Engineer: The target is the bacterial transcription elongation factor GreA: MNTKFPITAKGFEKLEHELKHLKHVERKKISADIAEAREHGDLSENAEYEAAREKQAFIEGRIKELEDMTARAEIIDIGKLSGDNIKFGATVTLIDDDTEEEVTYIIVGEYEADITRKRVSIASPIAKALIGKSVGDFVEVTTPKGSKSYEVVTVEYKELEL

The starting design is a 94-residue minibinder: SDEGLDPAEKLLKMLEEMKEMADELDVEIDVKNEPAAKDMMNLLKFKRQDIMMSDDDDEVKAEKLEKLKPLMEVLKKYLLIYADMFYFEDDDNQ

Backbone model:
């Protein structure tokens, strides 16, 4: 049973905004599109109707997913976190043992992940390997292409820009 | 040269490609994370349906679909690299 969905306060606000938009705008729009498509003839061969029904299923599925995330949300205040051990919300600088290049990852909830901002989901393999480690630890991450080894250089907690 | 790129660098390069393709189609790309990227595939499928059902001439539809196809192909590759790097998946299809 997956009982918790960690998220920052700003991330939760964005999630709620998206959910409201889906429920009050997209759901209503697709319902109207379906009603219009039904008026145009044989529904079994109406490409317009079939397309609208597929889009409706997508919208309803997304609403259900966001409602589940909302119900399971654990809002975490990153501003109150500190220390050199890696927890949710940590900004972690690593050294790649093979290339000796620095890489930075920010550990966040799944909704807040953003590759362009180096934010990775706490559920990801890299984040799972990092959680619980501290500055100076070595971390091994296994991927389908092999394993990567890192050394933890810094850990800090700072406000996110979402 | 691209063969030596770190997977994150490959993903960022592919994102720029997708943004350029998407701009020509008046589509906003959101592939920041795995849920968004999976949603994006569905949104592109719906964009394809919208093009096919539009009032545009057949020639205009064909042109838009030709631009959309490579965008969807890049997104598929993006998802594979993303999963390989950030979301390890079981071999449940083996």
């Amino acid at each position: 049973m997956n009982t918790k969905f960690p998220i920052t306060a700003k991330g939760f606000e964005k999630l709620e905004h998206e959910l409201k938009h889906l429920k009050h705008v997209e759901r209503k729009k697709i319902s109207a599109d379906i009603a219009e498509a039904r008026e145009h003839g044989d529904l079994s061969e109406n490409a317009e109707y079939e397309a609208a029904r597929e889009k409706q299923a997508f919208i309803e599925g997304r609403i259900k997913e966001l409602e589940d995330m909302t119900a399971r949300a654990e809002i975490i205040d990153i501003g109150k976190l500190s220390g050199d051990n890696i927890k949710f919300g940590a900004t972690v600088t690593l050294i790649d043992d093979d290339t000796e290049e620095e890489v930075t990852y920010i550990i966040v909830g799944e909704y807040e992940a953003d590759i362009t901002r180096k934010r990775v989901s706490i559920a990801s393999p890299i984040a799972k390997a990092l959680i619980g480690k501290s500055v100076g630890d070595f971390v091994e991450v296994t991927t389908p292409k092999g394993s990567k080894s890192y050394e933890v250089v810094t850990v800090e907690y700072k406000e996110l820009e979402l | 040269s691209d063969e030596g790129l770190d997977p994150a660098e490959k993903l960022l390069k592919m994102l720029e490609e997708m943004k350029e393709m998407a701009d020509e189609l008046d589509v906003e790309i959101d592939v920041k994370n795995e849920p968004a990227a999976k949603d994006m595939m569905n949104l592109l499928k719906f964009k394809r349906q919208d093009i096919m059902m539009s009032d545009d001439d057949d020639e205009v539809k064909a042109e838009k679909l030709e631009k959309l196809k490579p965008l969807m192909e890049v997104l598929k590759k993006y998802l594979l690299i993303y999963a390989d790097m950030f979301y390890f998946e079981d071999d449940d299809n083996q």

Where does it sit?

Analyst: Its second helix lies along the target helix bearing E54, F58 and R62, while other segments meet the target around Y105, I115 and I126. All structures and binding changes here are computed, not measured.

Engineer: True or false: P to R at position 35, where proline rests against the target's E110, would cost binding.

Analyst: False; predicted binding improves, and this becomes the working design. Arginine forms a salt bridge with the target's E65, which may outweigh repulsion from nearby R62.

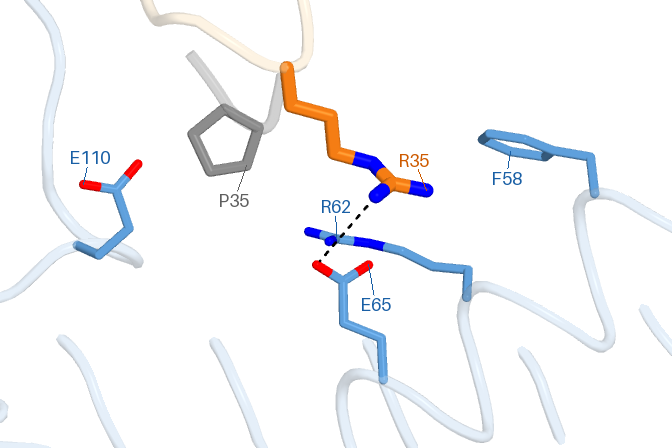
P to R at position 35, with the old side chain gray, the new one orange, and target residues F58, R62, E65 and E110 blue. Only one of the repeated predictions is pictured each time, with dashes for its possible hydrogen bonds; a bond that most other predictions lack is treated as absent in the text.

Engineer: Can I order L to Y at position 12 with M to G at 85 without losing binding? L12 touches the target's T116; M85 contacts its I126, K148 and Y150.

Analyst: No, predicted binding drops. The pose shifts, and tyrosine keeps the T116 contact, but glycine loses methionine's packing and its backbone hydrogen bond to I126. That is a plausible cause, though neither mutation is isolated.

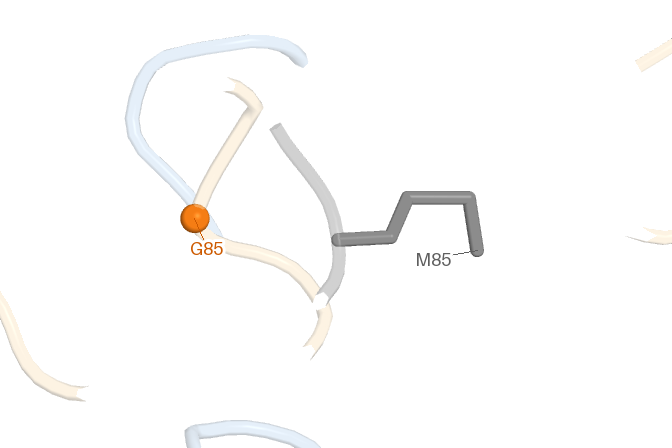
M to G at position 85, with the earlier binder overlaid on the new pose.

Engineer: Would D to N at position 6 make the complex more or less stable? D6 hydrogen-bonds to the target's Y105 and Y150, near its D96.

Analyst: About equally stable in the prediction, so D6 stays. The pose shifts and asparagine finds no lasting partner. Relief from charge repulsion may offset the lost bonds.

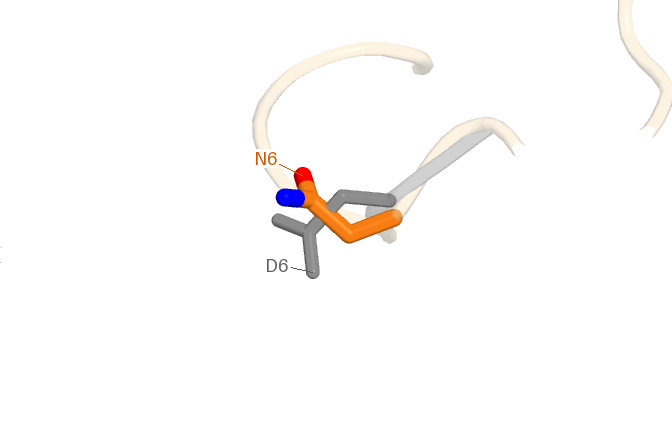
D to N at position 6, with the earlier binder overlaid on the new pose.

Engineer: So if I introduce F to R at position 46 and F to D at 88, does binding go down? F46 currently lacks a consistent contact; F88 touches the target's A123.

Analyst: No, it is predicted to rise, and both join the working design. R46 forms a salt bridge with the target's E54, while D88 keeps the A123 contact. The bridge may help, but this step cannot divide the credit.

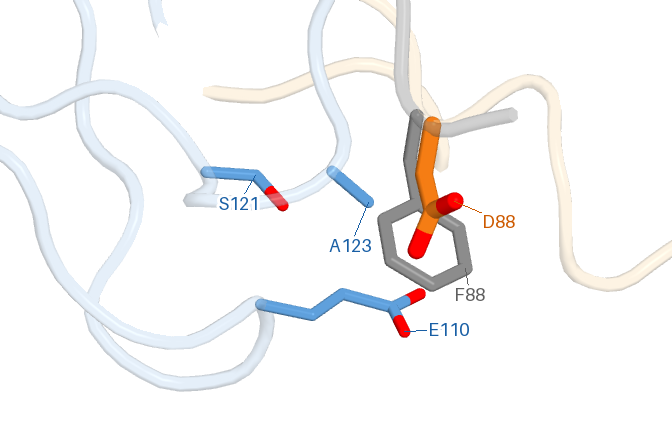
F to D at position 88, beside target residues E110, S121 and A123.

Engineer: True or false: R to M at position 35 with R to F at 46, replacing the partners of the target's E65 and E54, would cost binding.

Analyst: True, modelled binding falls. In a shifted pose, M35 meets the target's M69, E110 and Y111, and F46 its E54, K55 and F58. This packing apparently cannot repay the lost salt bridges and the contacts lost at binder D6.

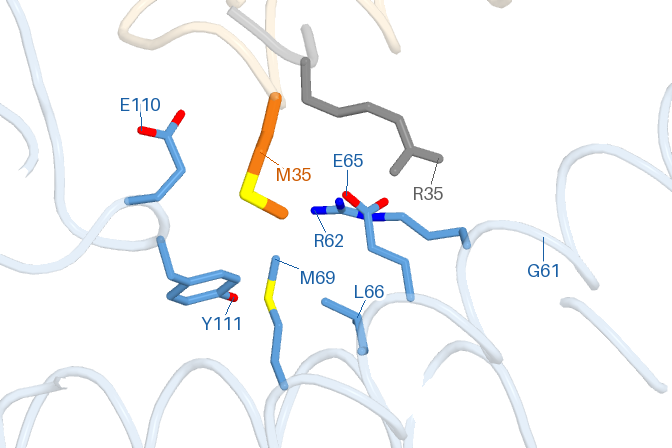
R to M at position 35, among target residues including E65, M69, E110 and Y111.

Engineer: Can I safely order N to I at position 33? This loop asparagine hydrogen-bonds to the backbone of the target's A113.

Analyst: No, predicted binding falls sharply. No reliable pose emerges, so the new contacts are uncertain. Isoleucine's side chain cannot make that bond, which may anchor the loop.

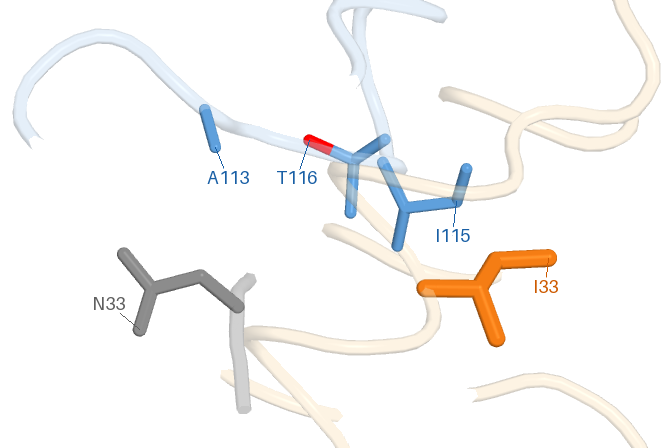
N to I at position 33, overlaid on the earlier pose beside target residues A113, I115 and T116.

Engineer: With L to D at position 80 and Y to G at 87, is the complex more or less stable? L80 only grazes the target's K145, and Y87 its A123 through P125.

Analyst: More stable, as computed, so both enter the working design. The new residues remain peripheral, while binder E89 gains contact with the target's K128. Glycine might let the loop settle, but the contacts don't clearly explain the gain.

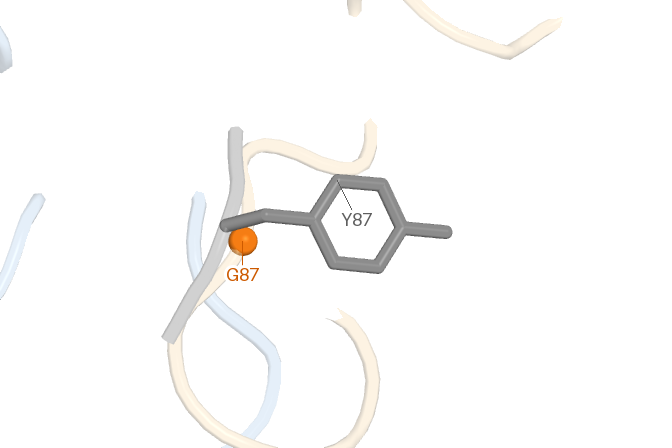
Y to G at position 87, with no target residue near enough to draw.

Engineer: If I combine D to N at position 6 with L to I at 15, does binding go down? D6 bonds to the two target tyrosines; L15 brushes the target's T116.

Analyst: No, it is expected to hold steady, and neither is kept. N6 retains only the target's V103, and I15 stays at the fringe, probably too remote to matter.

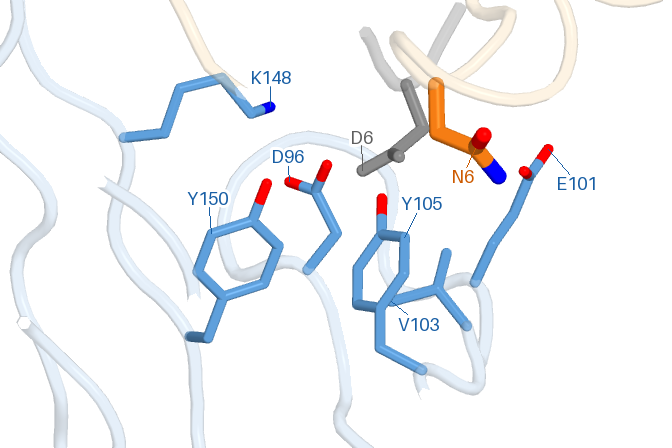
D to N at position 6, with target residues including D96, V103, Y105 and Y150.

Engineer: True or false: that same L to I at position 15, plus N to T at 42, would cost binding. N42 has no regular partner.

Analyst: False; predicted binding is retained, and the working design stands. I15 skims the target's I115 and T116, while T42 remains unengaged, so little seems at stake.

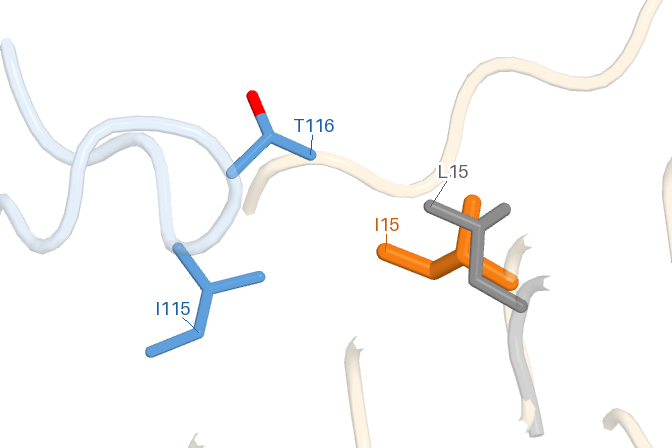
L to I at position 15, beside target residues I115 and T116.

Engineer: Can I order F to V at position 86 without worry? The ring sits among the target's Y105, I115, V120 and I126.

Analyst: No, binding is predicted to drop. Of those four, valine reaches only V120. It is probably too small to fill this hydrophobic pocket.

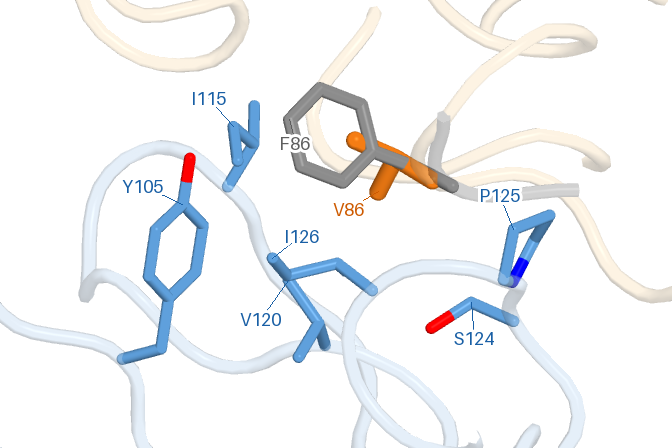
F to V at position 86, with target residues including Y105, I115, V120 and I126.

Engineer: Would N to T at position 42 with R to F at 46 raise or lower stability? N42 is unengaged; R46 pairs with the target's E54.

Analyst: Modelled stability is about equal, so neither is adopted. Both new residues lean on the target's F58, and F46 also meets its E54 and K55. That packing, plus a salt bridge from binder D39 to target R62, may replace the lost pairing.

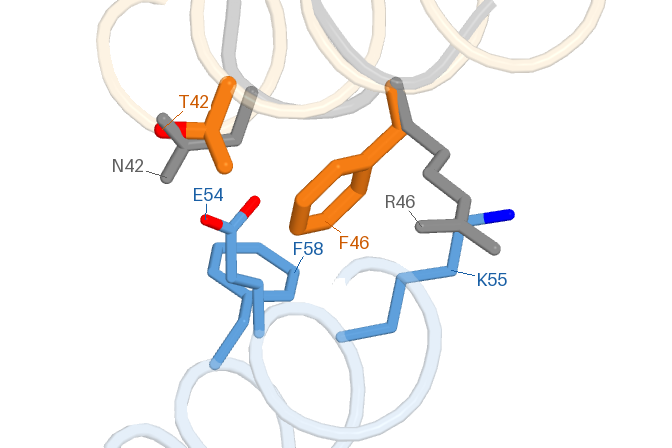
R to F at position 46 and N to T at 42 near target E54, K55 and F58, with the earlier binder overlaid on the new pose.

Engineer: So if I introduce D to N at position 6, the tyrosines' partner, with N to T at the unengaged position 42, does binding fall?

Analyst: No, it holds in the prediction, and the working design is unchanged. N6 touches the target's V103, and T42 nothing consistently. Again, reduced repulsion may balance lost hydrogen bonds.

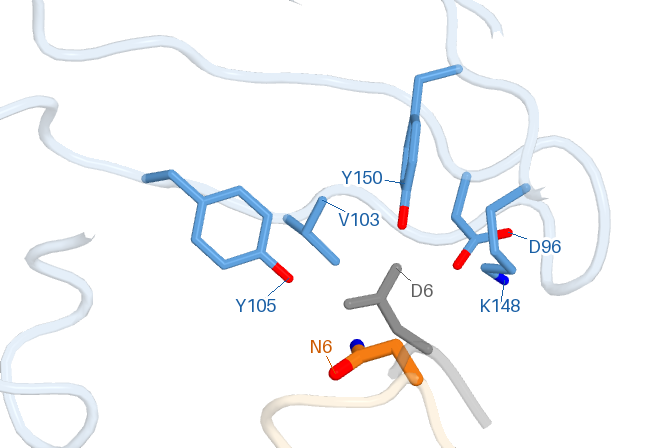
D to N at position 6, beside target residues D96, V103, Y105, K148 and Y150.

Engineer: True or false: R to E at position 35 with F to V at 86 would cost binding. R35 now lies against the target's R62, without the E65 bridge; F86 fills the pocket.

Analyst: True, and the predicted loss is large. E35 pairs with the target's R62 but approaches its acidic E65, while V86 again reaches only V120. This step fares worse than valine alone, suggesting that glutamate adds harm, perhaps through repulsion.

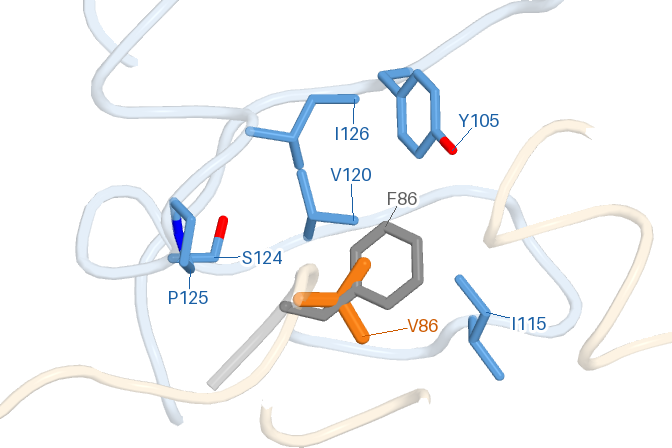
F to V at position 86, amid target residues including Y105, I115, V120 and I126.

Engineer: Can I order D to W at position 6 with L to Q at 12 and keep binding? D6 bonds to the target's tyrosines, and L12 rests on its T116.

Analyst: No, expected binding drops steeply. Tryptophan meets the target's D96 and V103 without those bonds, and glutamine loses T116. Either added bulk or lost nonpolar contact could be responsible.

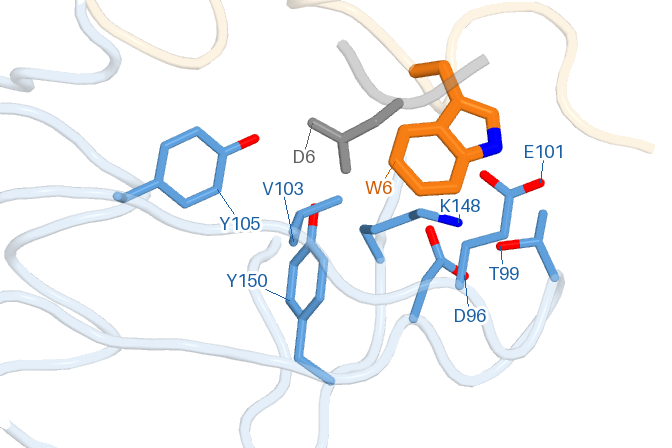
D to W at position 6, with target residues including D96, V103, Y105 and Y150.

Engineer: Is the complex more or less stable with L to N at both positions 5 and 12? L5 grazes the target's T99, while L12 contacts its T116.

Analyst: Less stable, by prediction. Both asparagines make only glancing contacts, and binder D6 loses its bond to target Y150. Weaker packing at 12 is a plausible reason, though not isolated.

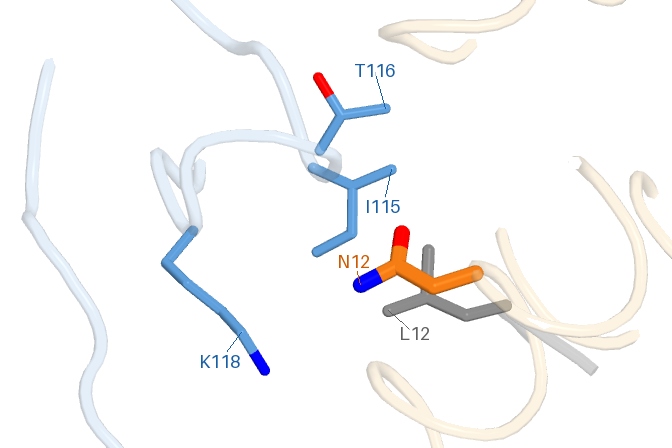
L to N at position 12, beside target residues I115, T116 and K118.

Engineer: If I introduce R to S at position 35 and G to F at 87, does binding go down? R35 touches the target's R62; G87 skims its A123 through P125.

Analyst: Yes, computed binding drops. Serine makes no lasting contact, and phenylalanine stays peripheral. Lost reach at 35 or lost flexibility at 87 could explain it.

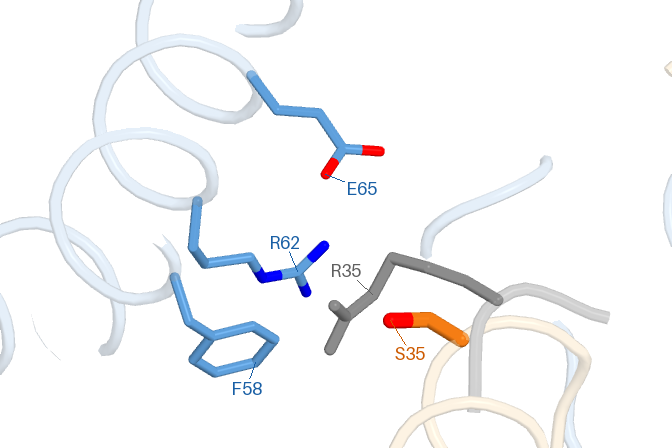
R to S at position 35, with target residues F58, R62 and E65.

Engineer: Which design ranks highest overall?

Analyst: The working design from step seven, carrying R35, R46, D80, G87 and D88. It is predicted to bind far better than the start, with a confidently modelled interface: SDEGLDPAEKLLKMLEEMKEMADELDVEIDVKNERAAKDMMNLLKRKRQDIMMSDDDDEVKAEKLEKLKPLMEVLKKYLDIYADMFGDEDDDNQ

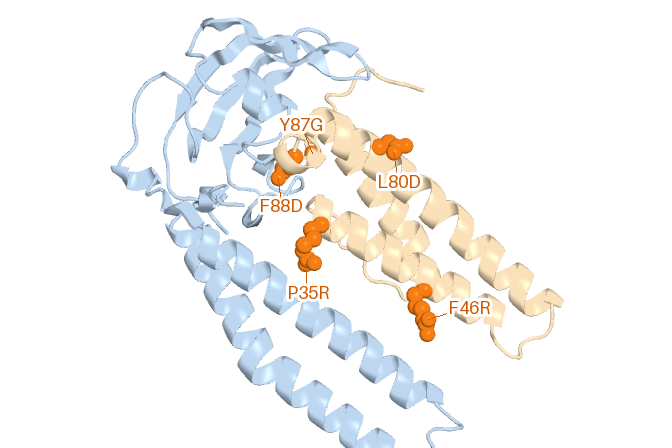
The whole final complex, with the target pale blue, the binder pale orange, and side chains that differ from the start as orange spheres.

Engineer: What does this target want from a binder?

Analyst: The predictions favor a large hydrophobic side chain like F86 in the target's Y105, I115, V120 and I126 pocket, and N33 bonding to the backbone of its A113. They also favor arginine at 35, near the target's R62 and E65, and, less certainly, leucine at 12 against its T116. Backbone hydrogen bonds from binder K32, M85 and E89 complete the core.

Position 46 can offer arginine to the target's E54 or, alongside T42, phenylalanine to its F58. Binder D80, G87 and D88 have support only from paired mutations, and positions 6, 15 and 42 tolerate the conservative changes tried. The predictions argue against shrinking F86 or putting isoleucine at 33 and, on paired evidence, against replacing R35, making 12 polar, or placing tryptophan at 6 or glycine at 85.